# Fitting a helical minibinder to a DUF2188 domain

The surface this binder covers belongs to a DUF2188 domain-containing protein from Baekduia soli. It comprises strands bearing a tryptophan and several histidines, a loop presenting an arginine and a tyrosine, and one side of a helix. The 92-residue minibinder meets it mainly through helices 1 and 3.

Target sequence: MAGAPGRRYRRTMTGHPSVLHVSPGHDGAWVVADDEDRDTQLSRHADASEALRVATERLRRHGGGEVLVHDRYHHVHPHRCAGRV

Starting binder sequence: SRRRERERRRFEARIADALQRAIQSGKLDPRAIMRAFKAYARRFGARAARRFLKDLRENWVILQELGEAGSPRIQREVRALLREMERWLRRQ

Here is the predicted structure of the unmutated complex.
Amino acid sequence: MAGAPGRRYRRTMTGHPSVLHVSPGHDGAWVVADDEDRDTQLSRHADASEALRVATERLRRHGGGEVLVHDRYHHVHPHRCAGRV
Amino acid sequence: SRRRERERRRFEARIADALQRAIQSGKLDPRAIMRAFKAYARRFGARAARRFLKDLRENWVILQELGEAGSPRIQREVRALLREMERWLRRQ
Repeated sequence: MAGAPGRRYRRTMTGHPSVLHVSPGHDGAWVVADDEDRDTQLSRHADASEALRVATERLRRHGGGEVLVHDRYHHVHPHRCAGRV
Repeated sequence: SRRRERERRRFEARIADALQRAIQSGKLDPRAIMRAFKAYARRFGARAARRFLKDLRENWVILQELGEAGSPRIQREVRALLREMERWLRRQ
């Protein structure tokens, strides 16, 4: 129920990820990863738009959350996703 | 070389950061950014500049999709700047 104060990247109460990352890979692909397991690629995509769409839909299906979008110049852009009803 | 690659990436980052700041502030100096882009192309070559422009366009698409691309006016100005970079590169 109540989590530790200040923690925002923990899983939802149902165990699904609530924070995902979209970031460029070394090979030109774009990678979707779980905040709590950054080394495991959940999916790979040819472009950033598709990666963002997939990450957003995953969160929407599982109660919402946040996508952290990393650009190629290390700017990070938070994007909140409301869950589907 | 690794040193040359680091120099290239740092130069790219300076330009990308300037563009980000201009979008956030709503004040774009297209001549200054265009001068920096031309200097980049002279230093690292047209092929590198074309790849860099592709990366800038991709970053621009991300900002538009996230609703962080600035006012309609700044969006028109950035679009025009990116087109000018492309036109200039075609002449090189």

All structures and binding outcomes here are computed, not measured. Each candidate is built from the running best and compared with it, and only improvements are carried forward.

## Candidate 1

The mutation p.Glu12Tyr replaces a helix 1 glutamate that grazes target Tyr73. The predicted binding call is a large loss. No reliable pose emerges, so poor accommodation of the bulky, uncharged ring is only a guess.

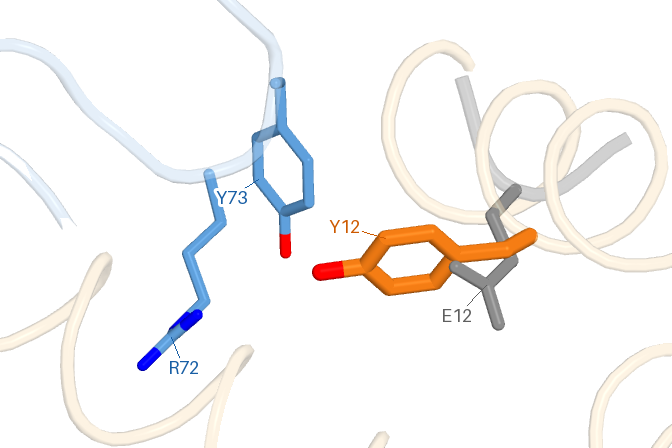
Binder p.Glu12Tyr near target Arg72 and Tyr73, with the old side chain gray, the new one orange and target residues blue. Here and below, any dashes link polar atoms that lie close in one sampled model; the text counts only contacts that most of the models share.

## Candidate 2

In helix 3, p.Leu66Ile alters a leucine lying against target Leu52, Val69, His77 and His79. In a word, predicted binding is better, and this becomes the running best. Isoleucine keeps these contacts except Val69, while binder Glu68 loses its hydrogen bond to target His77. The contacts do not explain the gain, though branching nearer the backbone may fit better.

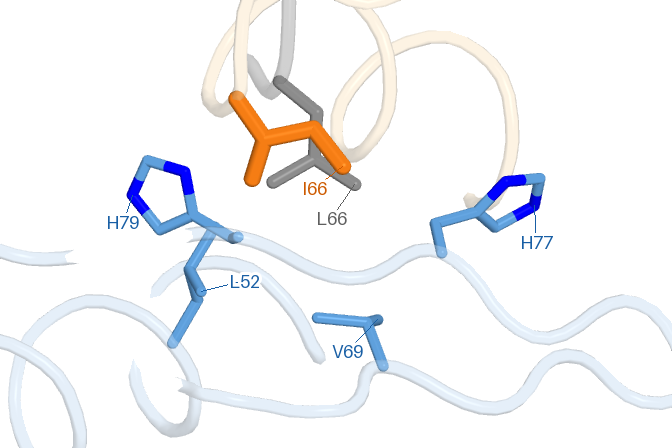
Binder p.Leu66Ile with target Leu52, Val69, His77 and His79.

## Candidate 3

The mutation p.Phe52Tyr adds a hydroxyl to a helix 3 ring that rests on target Tyr73. The change is predicted to weaken binding. The ring contact persists, but binder Ile62 leaves target Val69. The hydroxyl gains no hydrogen bond to the target and may be costly to shield from water.

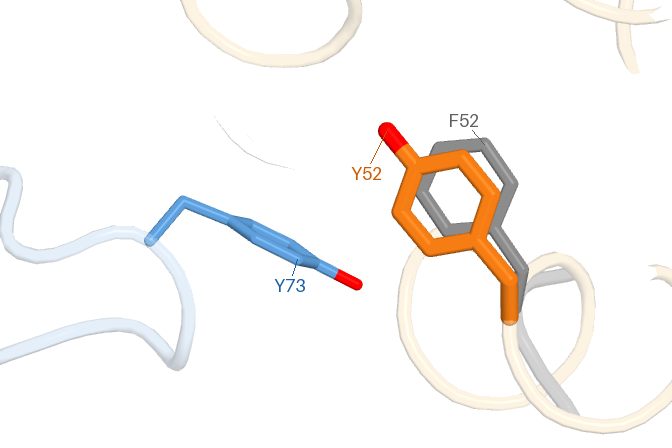
Binder p.Phe52Tyr beside target Tyr73.

## Candidate 4

Here p.Glu58Arg and p.Leu63Pro both alter helix 3. Binder Glu58 hydrogen-bonds to target Trp30, packs against Trp30 and Ala48, and forms a salt bridge with Arg72; binder Leu63 touches target His77. The computed verdict is a loss.

Binder Arg58 puts positive charge near target Arg72, and Pro63 scarcely reaches target His77. Binder Asn59 and Ile62 gain contacts, but charge repulsion, helix distortion by proline, or both may outweigh them.

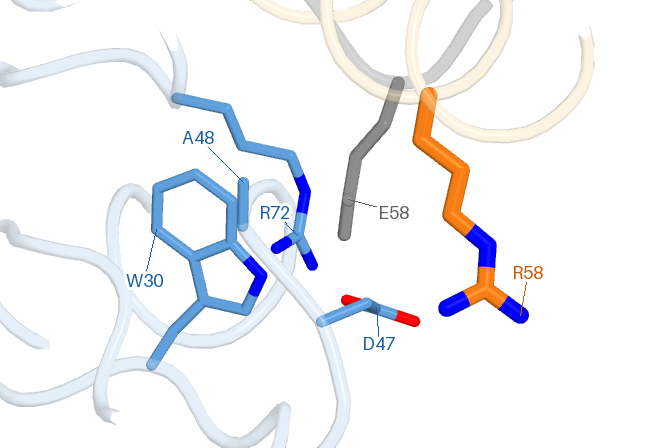
Binder p.Glu58Arg with target Trp30, Asp47, Ala48 and Arg72.

## Candidate 5

This candidate combines p.Glu12Leu and p.Asp55Tyr. Both original residues touch target Tyr73, and Asp55, in helix 3, also packs and pairs its charge with target Arg72. Predicted binding is far worse. The complex cannot be placed with confidence; removing two acids near the target's arginine may contribute, but neither mutation can be singled out.

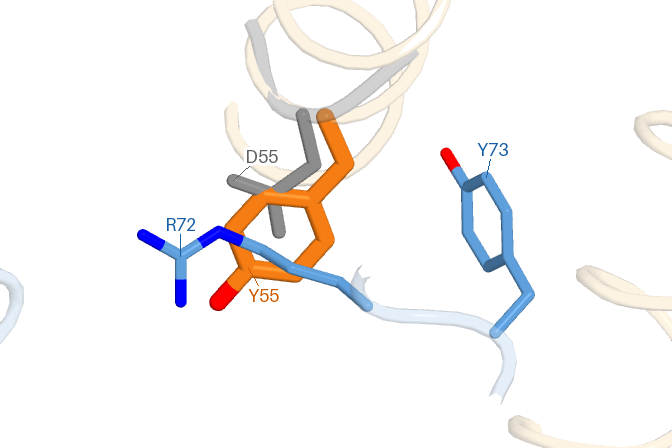
Binder p.Asp55Tyr beside target Arg72 and Tyr73.

## Candidate 6

The mutations p.Gln20Asn and p.Ile66Lys change a helix 1 glutamine resting on target His75 and the isoleucine against target Leu52, His77 and His79. Together they are predicted to weaken binding greatly. No dependable pose results. Burying lysine's charge is a plausible cost, although the shorter asparagine could also matter.

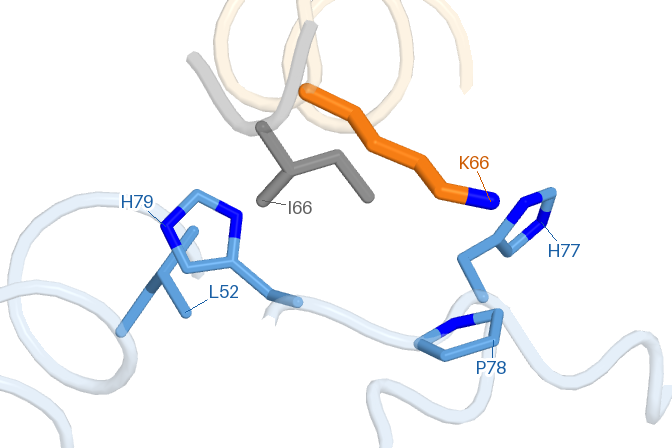
Binder p.Ile66Lys with target Leu52, His77, Pro78 and His79.

## Candidate 7

In helix 3, p.Ile62Val trims a side chain touching target Trp30, Ala48 and Val69. The predicted call is essentially no change, so isoleucine stays. Valine retains target Ala48 and Val69, suggesting that reaching Trp30 from here adds little.

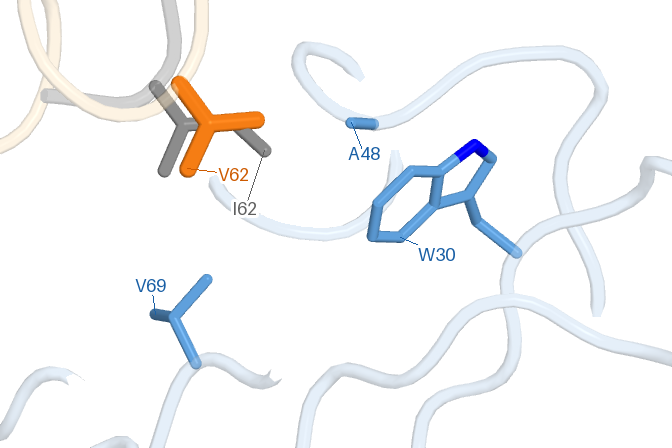
Binder p.Ile62Val with target Trp30, Ala48 and Val69.

## Candidate 8

The pair p.Glu58Asp and p.Leu63Ala shortens the glutamate spanning target Trp30, Ala48 and Arg72 and the leucine on target His77. In short, the prediction is much worse.

Aspartate keeps the salt bridge and some packing on target Trp30, but loses the hydrogen bond and Ala48; alanine makes no lasting contact. Binder Gln20 and Glu68 gain hydrogen bonds, while binder Lys54 approaches the like-charged target Arg72. Reach probably matters at one or both positions.

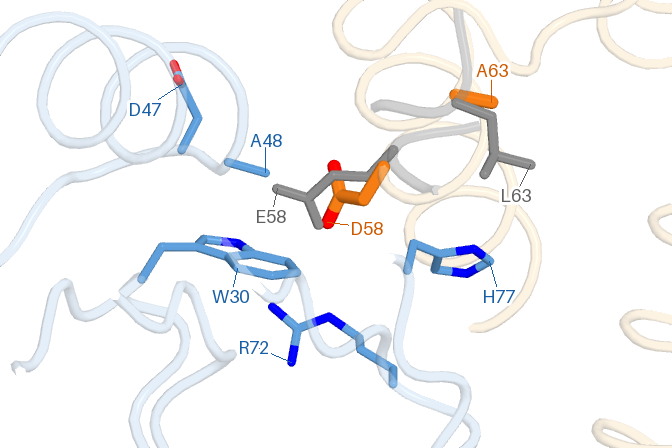
Binder p.Glu58Asp and p.Leu63Ala with target Trp30, Ala48, Arg72 and His77.

## Candidate 9

The mutations p.Glu65Gln and p.Glu68Gln turn two acids into amides. Binder Glu65, in helix 3, touches and hydrogen-bonds to target Ser49, while Glu68, in a loop, has no stable partner. The pair is predicted to strengthen binding and becomes the running best.

Binder Gln65 keeps those contacts, adds a hydrogen bond to the backbone of target Ser49 and packs against target Leu52. Binder Gln68 bonds to the backbone of target Pro78. Unlike carboxylates, amides can donate hydrogen bonds to backbone carbonyls, which may explain the joint benefit.

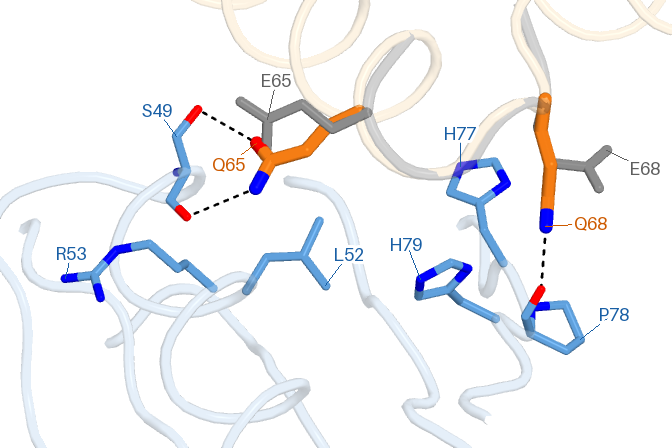
Binder p.Glu65Gln and p.Glu68Gln with target Ser49, Leu52 and Pro78.

## Candidate 10

On its own, p.Glu58Pro replaces the glutamate that engages target Trp30, Ala48 and Arg72. The computed call is a heavy loss. Proline only brushes target Trp30. The missing salt bridge and hydrogen bond probably contribute, as may strain in helix 3.

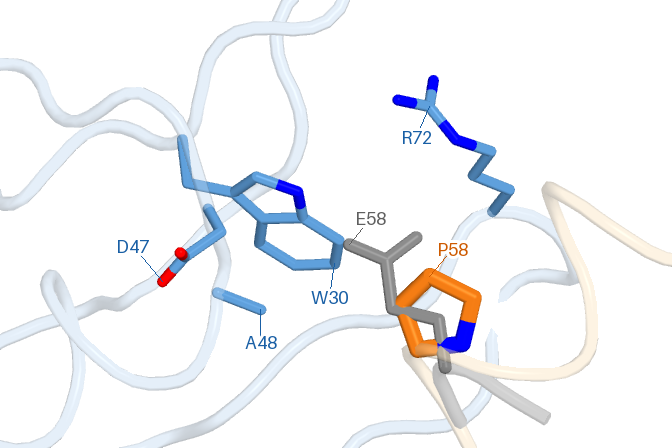
Binder p.Glu58Pro with target Trp30, Asp47, Ala48 and Arg72.

## Candidate 11

The mutation p.Ile66Trp enlarges the residue facing target Leu52, His77 and His79. Expected binding is far worse. Tryptophan keeps these neighbors and adds target Val69, and binder Leu56 and Asn59 reach target Tyr73. However, binder Glu58 loses target Trp30 and Ala48, suggesting that the large ring displaces helix 3.

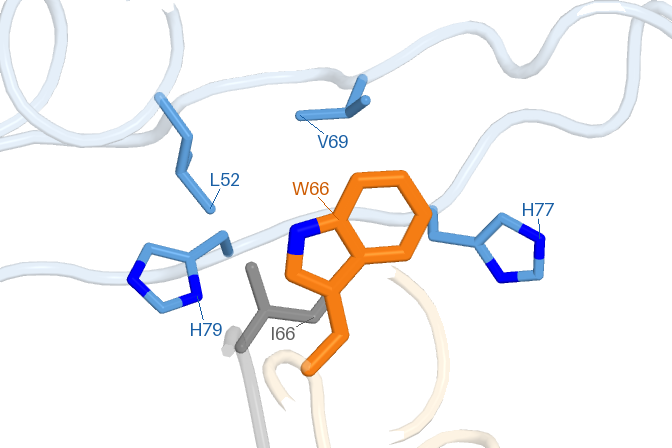
Binder p.Ile66Trp with target Leu52, Val69, His77 and His79.

## Candidate 12

In helix 1, p.Glu12Leu and p.Gln20Arg replace residues lying against target Tyr73 and His75, respectively. The combination is predicted to weaken binding sharply.

Arginine packs and hydrogen-bonds with target His75 and forms a salt bridge with target Asp71. Yet leucine has no steady contact, and binder Ile66 loses target His77. Either mutation could be responsible; a new salt bridge does not guarantee a gain.

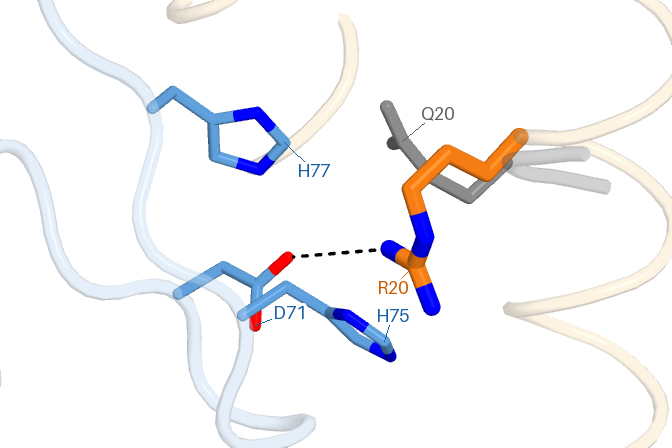
Binder p.Gln20Arg with target Asp71, His75 and His77.

## Candidate 13

The mutations p.Ala16Lys and p.Glu58Arg replace a helix 1 alanine against target Tyr73 and the glutamate linking target Trp30 and Arg72. The predicted verdict is a large loss. The pose is uncertain, but crowding by lysine and repulsion from target Arg72 are both plausible.

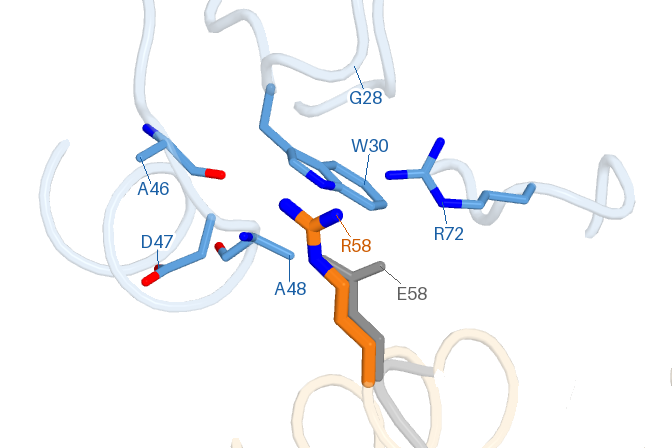
Binder p.Glu58Arg, laid onto the earlier design's pose, with target Trp30, Asp47, Ala48 and Arg72.

## Candidate 14

The pair p.Ala16Gln and p.Glu58His again changes the binder's contacts with target Tyr73 and with Trp30, Ala48 and Arg72. Summed up, the prediction is much worse.

Glutamine still touches target Tyr73, but histidine finds no consistent partner. Binder Gln20 gains a hydrogen bond to target His75, while binder Gln65 loses its bond to the backbone of target Ser49. Losing the glutamate's interactions is a likely cause, though it is not isolated.

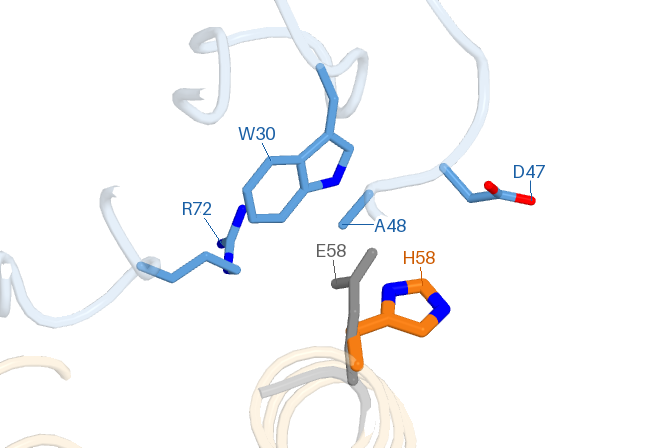
Binder p.Glu58His with target Trp30, Asp47, Ala48 and Arg72.

## Candidate 15

The mutation p.Gln20Leu makes the residue on target His75 nonpolar. It is predicted to strengthen binding, giving a new running best. Leucine packs against both target His75 and His77, and binder Glu12 gains a hydrogen bond to target Tyr73. Histidine rings offer flat packing surfaces, which a compact hydrocarbon appears to suit.

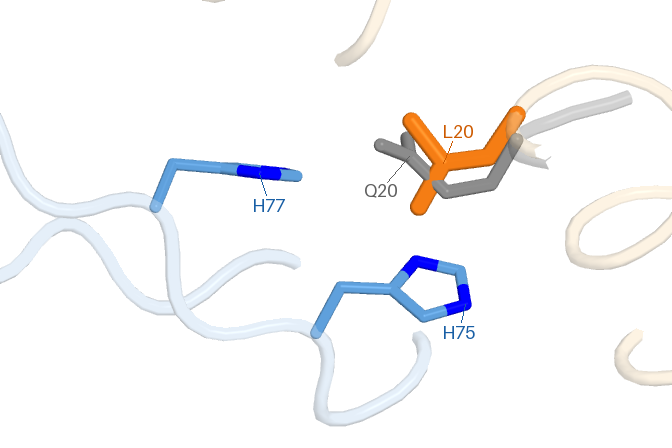
Binder p.Gln20Leu with target His75 and His77.

## Candidate 16

Here p.Asp17Gln replaces a helix 1 aspartate hydrogen-bonded to target His75, and p.Glu58Met replaces the glutamate bonded to target Trp30 and Arg72. The modelled binding call is a loss.

Glutamine keeps its hydrogen bond and adds packing on target His75. Methionine lies against target Trp30 and Ala48 but makes neither polar interaction. Packing alone may be insufficient there, although the glutamine could share responsibility.

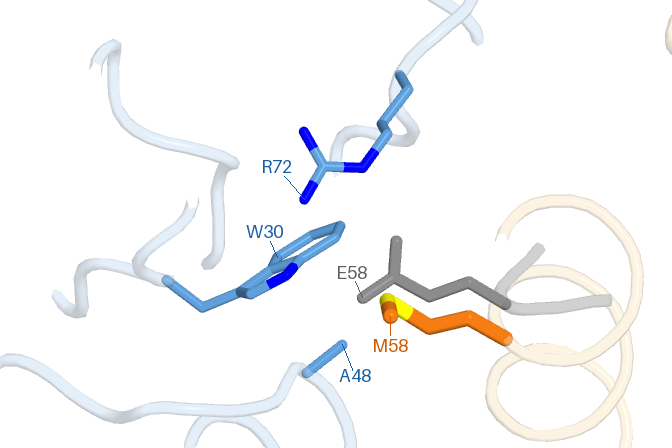
Binder p.Glu58Met with target Trp30, Ala48 and Arg72.

## Candidate 17

The mutation p.Leu20Phe puts a ring in place of the leucine on target His75 and His77. In a word, the predicted result is worse. Both contacts remain, but binder Glu12 loses its hydrogen bond to target Tyr73, so the extra bulk may shift helix 1.

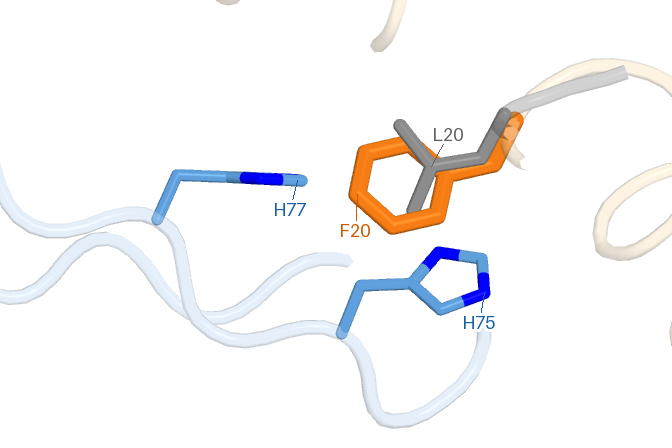
Binder p.Leu20Phe with target His75 and His77.

## Candidate 18

The mutations p.Asp55Asn and p.Asn59Val lie a turn apart in helix 3. Binder Asp55 touches target Arg72 and Tyr73, forming a salt bridge with the former; binder Asn59 packs and hydrogen-bonds with target Asp71. Together they are predicted to strengthen binding and are kept.

Binder Asn55 retains its packing and trades the salt bridge for a hydrogen bond to target Arg72. Binder Val59 gives up its hydrogen bond but touches both target Asp71 and Tyr73. Fuller coverage of the tyrosine may help, though neither mutation earns separate credit.

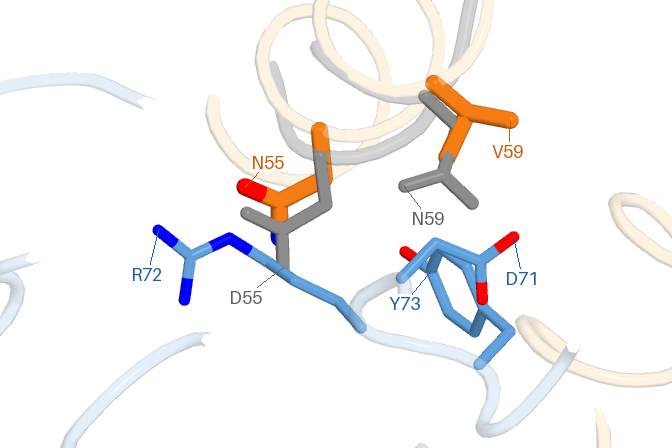
Binder p.Asp55Asn and p.Asn59Val with target Asp71, Arg72 and Tyr73.

## What this target asks of a binder

Candidate 18 is the overall best, carrying p.Gln20Leu, p.Asp55Asn, p.Asn59Val, p.Glu65Gln, p.Leu66Ile and p.Glu68Gln. It is predicted to bind far better than the starting design, with a confidently modelled interface.

Final binder sequence: SRRRERERRRFEARIADALLRAIQSGKLDPRAIMRAFKAYARRFGARAARRFLKNLREVWVILQQIGQAGSPRIQREVRALLREMERWLRRQ

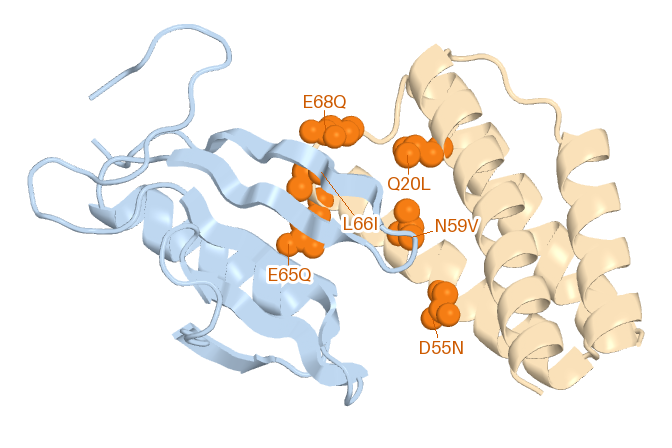
The final complex, with the target pale blue, the binder pale orange and side chains differing from the start as orange spheres.

The predictions favor glutamate at binder position 58, linking target Trp30 and Arg72. Every candidate replacing it fares worse, although only proline is tested alone. They also favor medium-sized aliphatic side chains: Leu20 and Ile66 against the target's histidines, and isoleucine or valine at 62 against target Ala48 and Val69. Binder Leu63 and Asp17 are retained on target His77 and His75, with their separate contributions untested.

Around target Tyr73, the favored binder keeps Glu12, Ala16 and Phe52 and adds Asn55 and Val59 as a pair. At the other end, binder Gln65 and Gln68 together supply hydrogen bonds to the target's backbone.

The predictions argue against larger rings at binder positions 20 and 66, tyrosine at 12 or 52, and proline at 58. Less certainly, they discourage lysine at 66 and positive charge facing target Arg72.